# Mutating a nanobody against a YolD-like protein

The target was a YolD-like family protein from Bacillales.

Target sequence: MSKPSTKSKRPVRDELELEDLANTITEAHQSKDELVLSVWRMSEKIQGRIVKLDSSTKRVHVQGYGDVRKIPFMDILKAERPEY

Starting nanobody, numbered sequentially rather than by an antibody scheme: QVQLVETGGGLVQPGGSLRLSCTASGFTFSRHSMNWVRQAPGKGLEWLSGITARGSLIYYADSVKGRFTISRDNAKNTLYLQMNSLQPDDTAVYFCAKLKVSILLGGPNLDDIEYWGQGTQVTVSS

The two are predicted to dock like this:
Amino acid sequence: MSKPSTKSKRPVRDELELEDLANTITEAHQSKDELVLSVWRMSEKIQGRIVKLDSSTKRVHVQGYGDVRKIPFMDILKAERPEY
Amino acid sequence: QVQLVETGGGLVQPGGSLRLSCTASGFTFSRHSMNWVRQAPGKGLEWLSGITARGSLIYYADSVKGRFTISRDNAKNTLYLQMNSLQPDDTAVYFCAKLKVSILLGGPNLDDIEYWGQGTQVTVSS
């Protein structure tokens, strides 16, 4: 018997944590750096260069190989610098 | 109980300046982003500006960018809006607001206002 999954609810984050996340993403956008993003409801991380911060849709545009992913900011659970 | 109290409104001539203050109580002000919104007579709410909890990111609506400056003093639990170059179209009741959803990356969803004050009237008239 499956219970309603807490996986279907986005984790509640402290606004200080969200501010830190936003600063990481904003800084990477300004420096044209890549990030590795952990995204709600996605099992695989998304890696790419932050090419746009779209304030009207609240989405972060991530350029990967061959595509651009448009990810709602609030769905981004973690942003890390890639390890090369 | 949460309280947001706006002050500093008044009557000003076109081109004039006003500084609004909002004093917060009943929640940990320094841990939350804050916003200014306004409502002109007979119109809906318009989001003007937002500032993150630590003040590290600041956003403005295009209609006020370059004329208005948001700031906060977390030690005084106070949010500010410096308004310069005021025009008659800026006539409105101004509210500080705490939203349910953070303003990160800019412009809030106005459907998500959690708390707002009674407002302060700004009238720009010759």
């Amino acid at each position: 018997m499956s219970k309603p999954s807490t996986k279907s609810k986005r984790p509640v984050r402290d606004e200080l944590e969200l501010e830190d996340l936003a600063n990481t993403i904003t800084e990477a956008h300004q420096s044209k750096d890549e990030l590795v993003l952990s995204v709600w409801r996605m099992s695989e991380k998304i890696q790419g260069r932050i090419v746009k911060l779209d304030s009207s849709t609240k989405r972060v545009h991530v350029q990967g190989y061959g595509d651009v992913r448009k990810i709602p900011f609030m769905d981004i659970l973690k942003a890390e610098r890639p390890e090369y | 109980q949460v309280q947001l109290v706006e002050t500093g409104g008044g009557l000003v001539q076109p081109g004039g300046s006003l500084r609004l203050s909002c004093t917060a109580s009943g929640f940990t002000f320094s841990r939350h982003s804050m916003n200014w919104v306004r409502q002109a007579p007979g119109k809906g709410l318009e989001w003007l500006s937002g500032i993150t909890a630590r003040g590290s990111l600041i956003y403005y609506a295009d209609s006020v960018k370059g004329r208005f400056t948001i700031s906060r003093d977390n030690a005084k639990n106070t949010l500010y809006l410096q308004m310069n170059s005021l025009q008659p179209d800026d006539t409105a009741v101004y509210f500080c607001a705490k939203l349910k959803v953070s303003i990160l990356l800019g412009g809030p969803n106005l459907d998500d206002i959690e708390y707002w004050g009674q407002g302060t009237q700004v009238t720009v008239s010759s």

All structures and mutational effects described here were predicted by computation, not measured.

Design 1. R31Y and L105I were made together in the starting nanobody. R31, in CDR1, had formed a salt bridge with target D14 and rested against L16, while L105, in CDR3, had nestled among target L53, K58, R59 and F73. Our calculations indicated that the pair disfavored complex formation. Y31 kept only the contact with target L16, I105 merely grazed target K58, and binder G106 and G107 lost their backbone hydrogen bonds to K58. Isoleucine branches close to the backbone and may have fitted poorly, although either mutation could have been responsible.

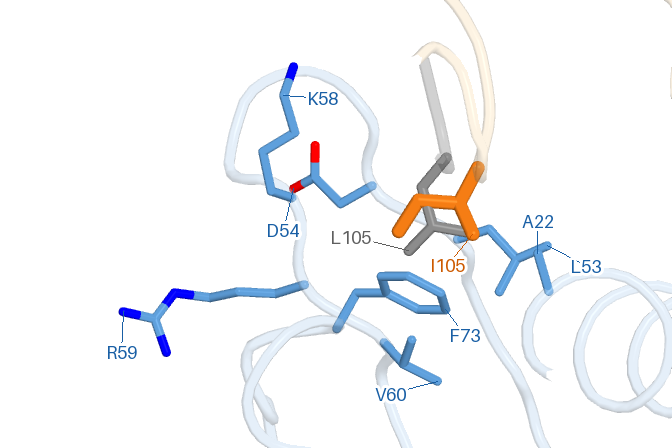
L105I with target L53, K58, R59 and F73, showing the old side chain in gray, the new one in orange and target residues in blue. Each close-up shows one of several predicted models, with close polar atoms joined by dashes; the text goes by what most predictions agree on, which may be fewer bonds.

Design 2. H32R and T52K replaced residues that had hydrogen-bonded to target E15 and E19, respectively. The variant was predicted to bind far less strongly than the current lead, still the starting nanobody. It could not be placed reliably on the target. Positive charges look attractive beside glutamates, but these long side chains may not have fitted where shorter ones had made close hydrogen bonds.

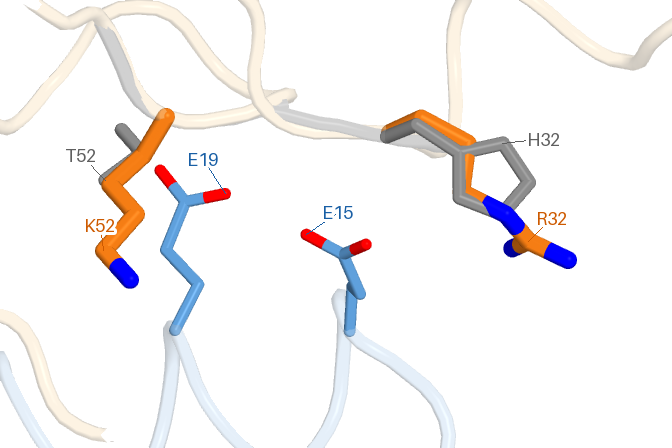
H32R and T52K, laid onto the earlier design's pose, with target E15 and E19.

Design 3. L104M and G106D altered CDR3, where L104 had touched target L18, A22 and F73, and G106 had made a backbone hydrogen bond to target K58. Predicted affinity declined from the current lead. M104 found no consistent partner, D106 lay against target S55, and neither D106 nor G107 bonded to target K58. Weaker hydrophobic packing, a disturbed loop backbone or both may have been the cause.

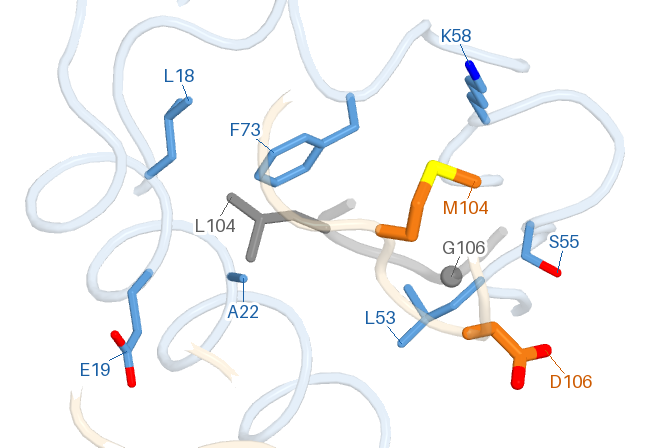
L104M and G106D with target L18, A22, S55, K58 and F73.

Design 4. L105M and G107Y replaced the leucine beside target L53 and F73 and a glycine bonded to target K58. The calculations indicated that complex formation became less favorable. M105 met target L18 and M74 instead, Y107 only brushed K58, and binder L57 and L104 both lost contact with target A22. The loop had apparently settled differently, with effects reaching CDR2.

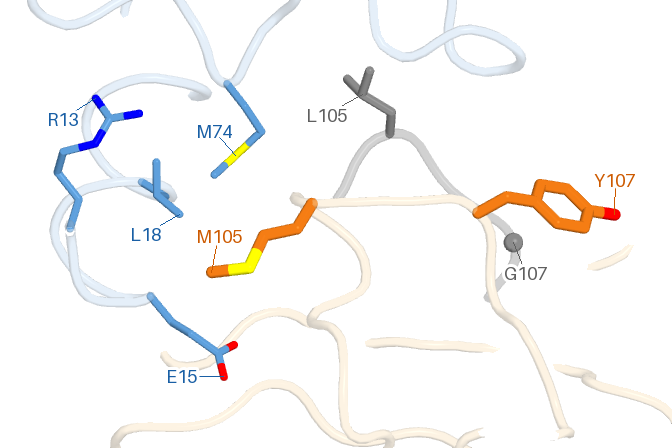
L105M and G107Y with target E15, L18 and M74, the old binder laid onto the new pose.

Design 5. R31K kept the positive charge of the arginine that had paired with target D14 and touched L16. The variant was expected to bind about as strongly as the current lead, which was retained. K31 made no salt bridge and only skimmed target E15 and L16. The bridge therefore seemed to contribute little, as is common for ion pairs that compete with water.

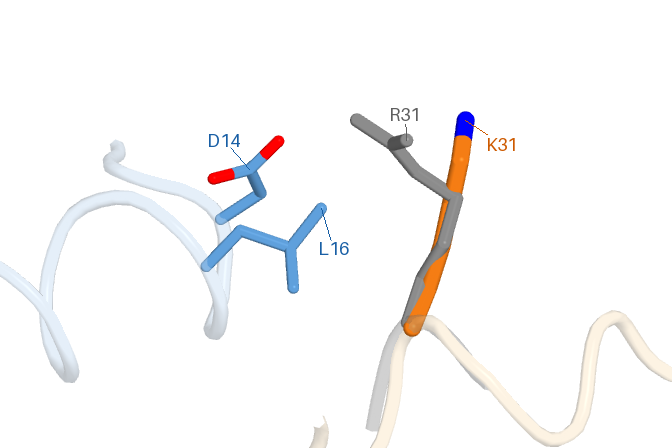
R31K with target D14 and L16.

Design 6. L105Y was combined with P108I. L105 had occupied the target patch around L53 and F73, whereas P108 had scarcely reached target K58. Modelled affinity fell below that of the current lead. Y105 retained only target F73, I108 made no lasting contact, and binder G106 lost its bond to K58. Tyrosine's hydroxyl may have suited the patch poorly, or removing proline may have loosened the loop.

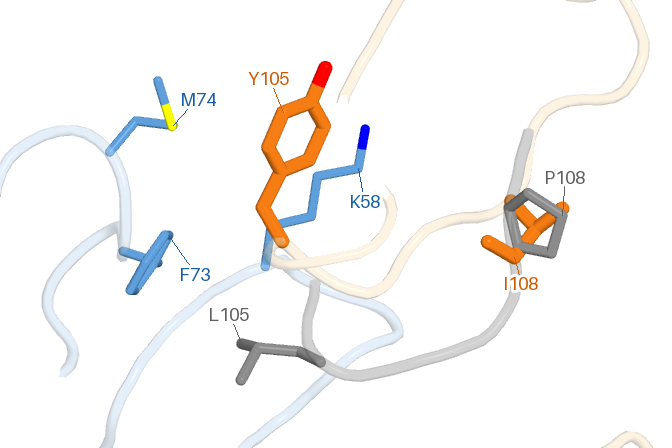
L105Y and P108I with target K58, F73 and M74, the old binder laid onto the new pose.

Design 7. R31V and L105N removed the arginine paired with target D14 and the leucine against target L53 and F73. In our calculations, this strongly disfavored complex formation. The binder shifted, with V31 still on target L16 but N105 on target M74. Binder L104 left F73, and both glycine bonds to target K58 disappeared. Since design 5 had tolerated losing the salt bridge, a polar amide at a hydrophobic patch was the likelier cause, though it was not tested alone.

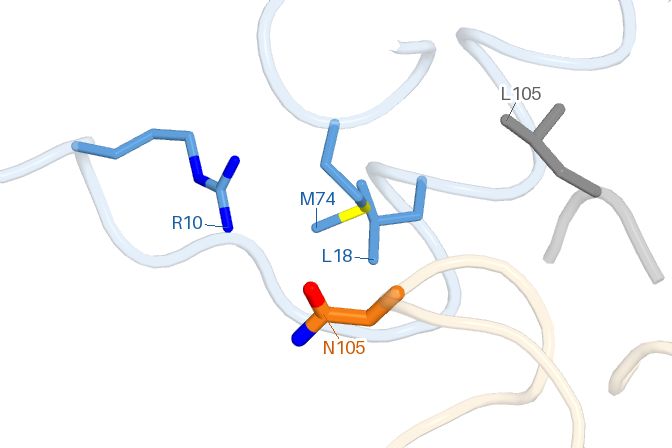
L105N with target R10, L18 and M74, the old binder laid onto the new pose.

Design 8. R54I changed a CDR2 arginine that had lain against target L16 and E19, made a backbone hydrogen bond to E19 and formed a salt bridge with D20. The variant was predicted to bind much less strongly. I54 preserved the packing and the backbone bond, but the salt bridge vanished, as did the hydrogen bond from binder H32 to target E15. Unlike the bridge at binder position 31, this charge pair with the target's acidic helix appeared to matter greatly.

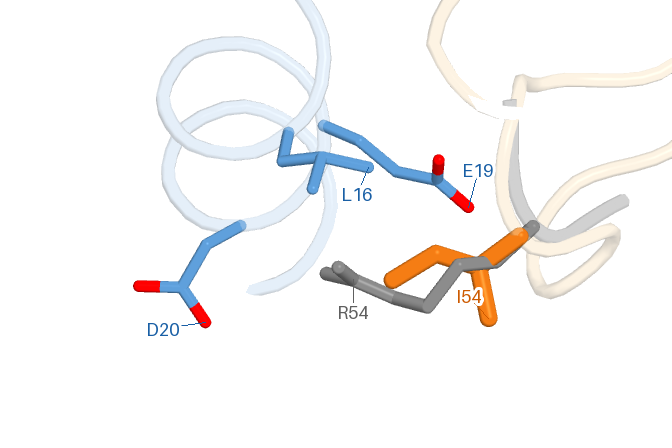
R54I with target L16, E19 and D20.

Design 9. R54W and L57K replaced that same arginine and a leucine that had rested on target A22 and N23. Computed affinity dropped far below the current lead, and no dependable binding arrangement emerged. Tryptophan cannot form a salt bridge with target D20, so the result was consistent with design 8. Putting a charge in place of L57 may have added to the cost.

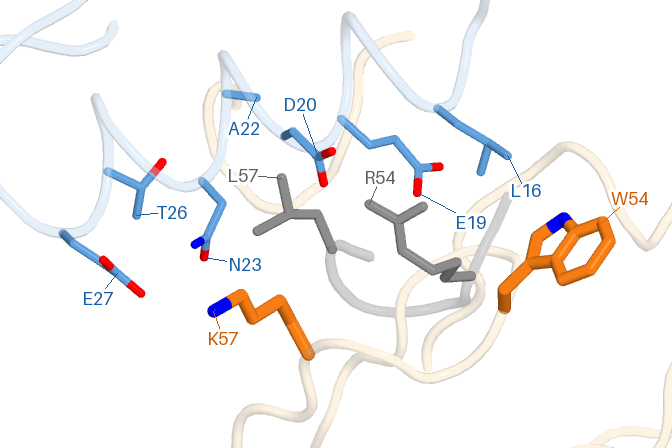
R54W and L57K with target L16, E19, D20, A22 and N23.

Design 10. G55Y and S56H changed neighbors in CDR2. G55 had only grazed target E19, but S56 had hydrogen-bonded to E19 through both backbone and side chain, and also to target N23. The calculations indicated that the pair greatly disfavored complex formation. Y55 gained a backbone bond to E19, while H56 kept none of serine's bonds. A small hydroxyl probably fitted against this helix better than a ring did, although losing glycine's flexibility could also have hurt.

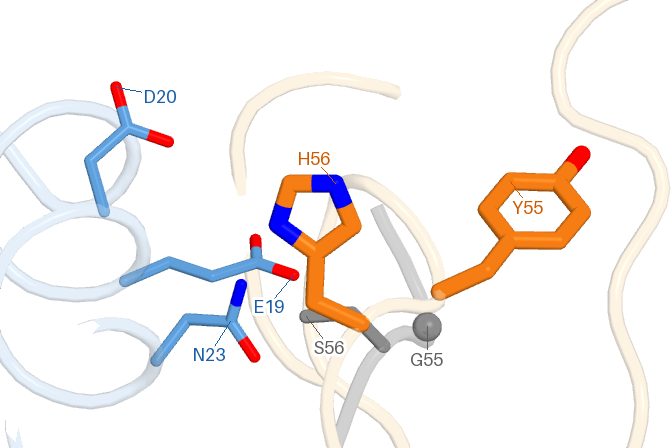
G55Y and S56H with target E19, D20 and N23.

Design 11. G106L added a side chain where glycine had offered only a backbone hydrogen bond to target K58. The variant was predicted to bind about as strongly as the current lead and was not carried forward. L106 kept the bond and reached target L53, K58 and F73, but binder L104 lost its contacts with target L18 and F73. One leucine seemed to gain roughly what the other gave up.

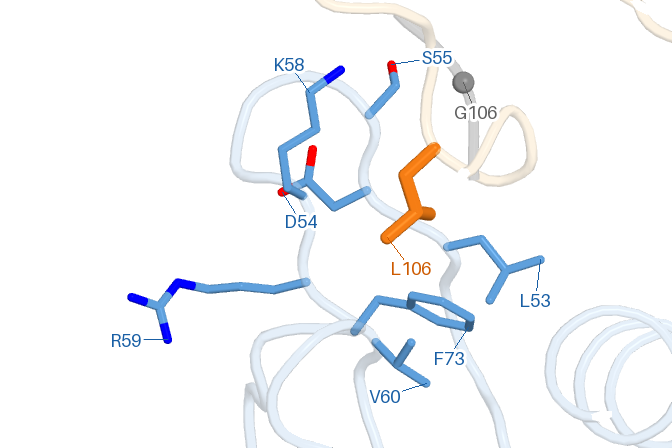
G106L with target L53, K58 and F73.

Design 12. G106H placed a polar ring on the same glycine that had bonded to target K58. Predicted affinity declined from the current lead. H106 touched target S55 and K58, but the backbone bonds from binder positions 106 and 107 were both lost. Because leucine had been tolerated here, the difficulty was probably histidine's shape or polarity rather than the mere presence of a side chain.

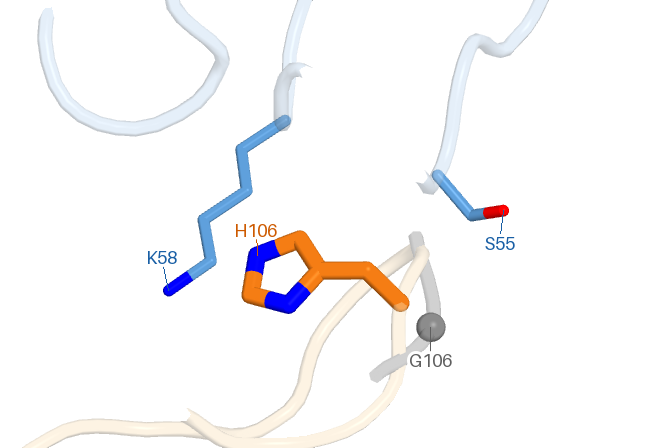
G106H with target S55 and K58.

Design 13. L105H changed only the leucine seated among target L53, K58, R59 and F73. Our calculations indicated that it disfavored complex formation. H105 held no stable contact with the target, and binder G106 lost its bond to K58. This single mutation suggested that nonpolar packing at position 105 helped hold the neighboring backbone in place.

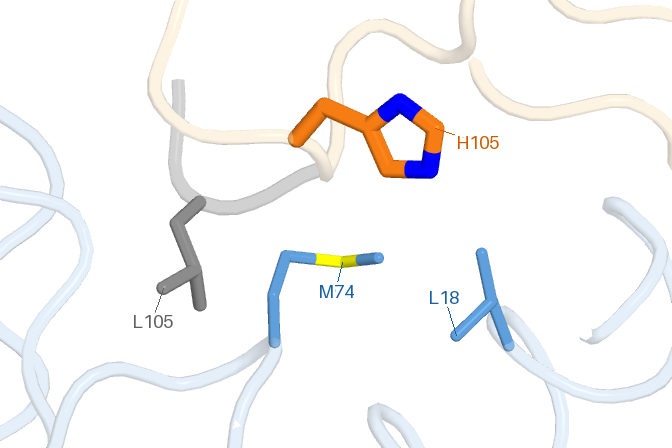
L105H with target L18 and M74, the old binder laid onto the new pose.

Design 14. R31N and S56N replaced the arginine beside target D14 and L16 and the serine bonded to target E19 and N23. The variant was expected to bind far more weakly. Its placement was too uncertain for contacts to be read. Asparagine can form hydrogen bonds, but its longer reach may have disrupted the serine's network, in keeping with design 10. A contribution from R31N could not be excluded.

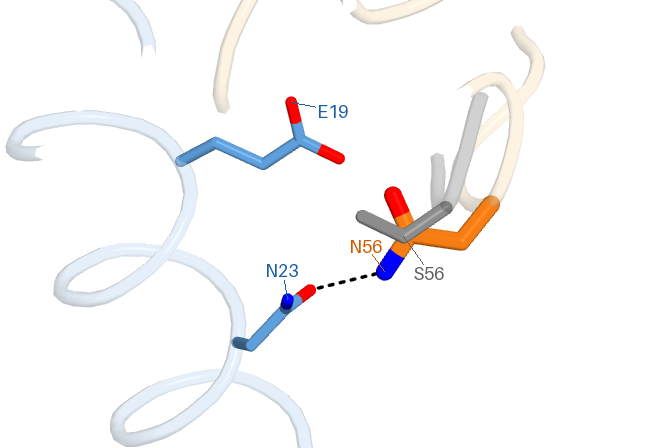
S56N with target E19 and N23.

Design 15. L105Y, now without P108I, again replaced the leucine on the target's L53 and F73 patch. Modelled affinity was lower than that of the current lead. Y105 touched target A22, L53 and F73 and hydrogen-bonded to the A22 backbone, while binder G106 lost its bond to target K58. Satisfying the hydroxyl may have drawn the ring toward the helix and away from K58, so that the new hydrogen bond came at a net cost.

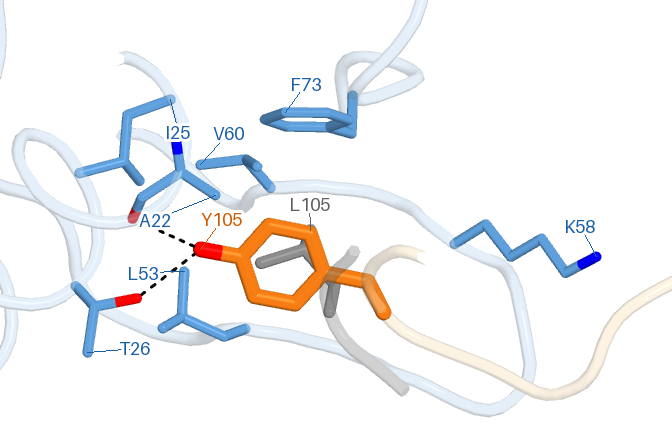
L105Y with target A22, L53, K58 and F73.

Design 16. H32Y was paired with S102M. H32 had hydrogen-bonded to target E15, whereas S102, in CDR3, had made no consistent contact. The calculations indicated that the pair favored complex formation, and this design became the current lead. Y32 lay against E15, and M102 stretched across target E15, L18 and E19. Binder L105 gained target S55, although L104 lost target L18 and A22, and G106 lost its bond to K58. Methionine plausibly covered nonpolar helix surface that serine could not reach, but neither mutation was tested alone.

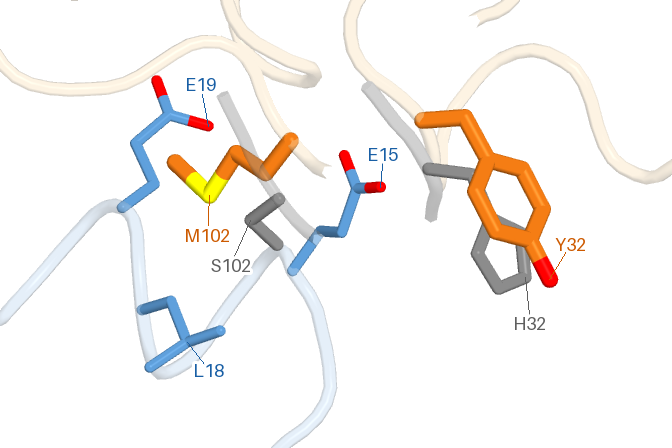
H32Y and S102M with target E15, L18 and E19.

Design 17. L105F was added to H32Y and S102M. In that background, L105 had touched target L53, S55, K58 and F73. The variant was predicted to bind more strongly and became the current lead. F105 kept those partners and added target D54 and V60, and binder G106 regained its backbone bond to K58. Phenylalanine probably filled the patch more fully, without the polar groups of tyrosine or histidine, although those had been tried in the starting background.

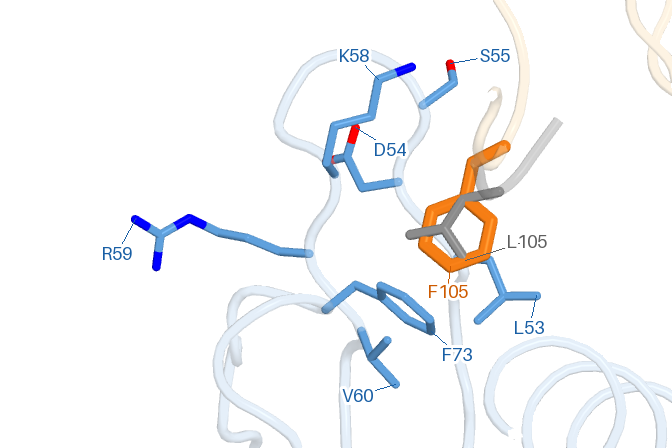
L105F with target L53, D54, S55, K58, V60 and F73.

Design 18. T52K and L57M were introduced into the current lead, where T52 had touched and hydrogen-bonded to target E19, and L57 had lain along target A22, N23 and T26. Predicted affinity fell steeply, and the binder had no reliable placement. T52K was shared with design 2, which suggested that lysine crowded the hydrogen bonds around E19. Both designs carried a second mutation, however, so its role remained an inference.

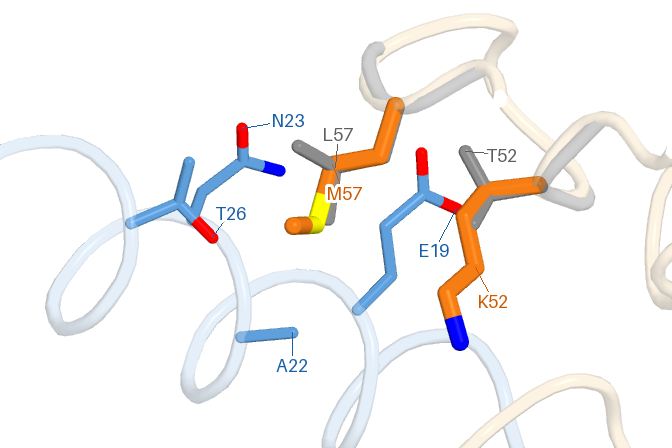
T52K and L57M, laid onto the earlier design's pose, with target E19, A22, N23 and T26.

Design 19. S33P replaced a CDR1 serine that had held target E15 through both backbone and side-chain hydrogen bonds. Our calculations indicated that it disfavored complex formation. P33 simply rested against E15. Binder M102 gained target F73, and packing against target K58 passed from binder F105 to L104. Proline has neither a backbone NH nor a hydroxyl, so the lost hydrogen bonds were the likely cause.

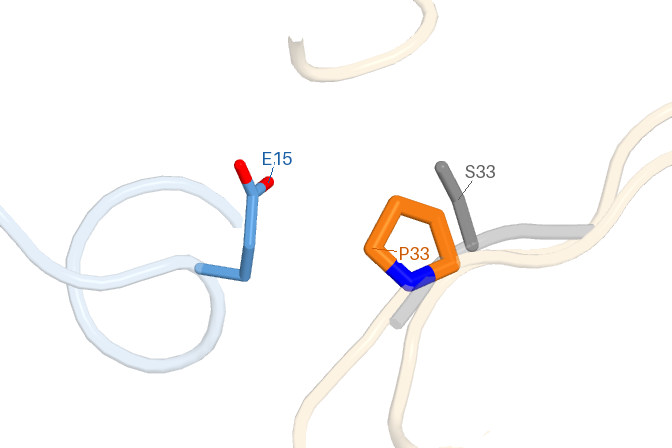
S33P with target E15.

The best design overall was design 17, carrying H32Y, S102M and L105F. It was predicted to bind more strongly than the starting nanobody, and its interface was modelled with confidence.

Final sequence: QVQLVETGGGLVQPGGSLRLSCTASGFTFSRYSMNWVRQAPGKGLEWLSGITARGSLIYYADSVKGRFTISRDNAKNTLYLQMNSLQPDDTAVYFCAKLKVMILFGGPNLDDIEYWGQGTQVTVSS

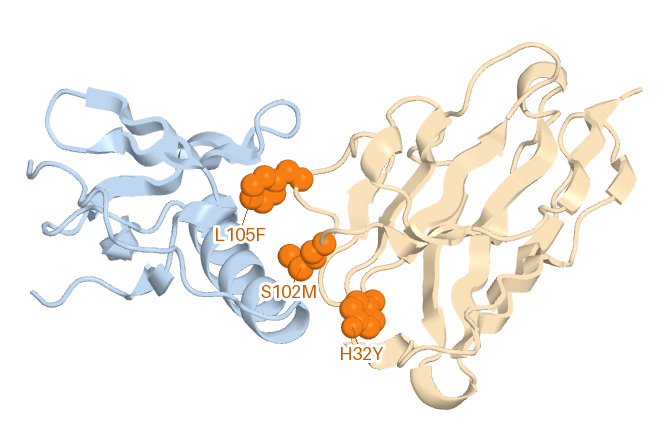
The whole final complex, with the target in pale blue, the binder in pale orange and the side chains changed by H32Y, S102M and L105F as orange spheres.

The predictions favored a binder that met the target's acidic helix with closely fitted polar groups. Binder S33 bonded to target E15, while T52, S56 and the CDR2 backbone surrounded target E19, with binder L57 lying farther along the helix. The salt bridge from binder R54 to target D20 appeared important, whereas that from R31 to target D14 seemed dispensable. As a pair, an aromatic residue at binder position 32 and methionine at 102 were favored against the same helix.

At the target patch formed by L53, V60 and F73, the predictions favored a large, wholly nonpolar side chain at binder position 105, with phenylalanine the best of those tried. Beside it, the backbone at 106 and 107 bonded to target K58, with glycine or leucine acceptable at 106. The changes to avoid were polar rings at 105 or 106, proline at 33, loss of arginine at 54 and, on the evidence of paired mutations only, larger side chains at 52 and 56.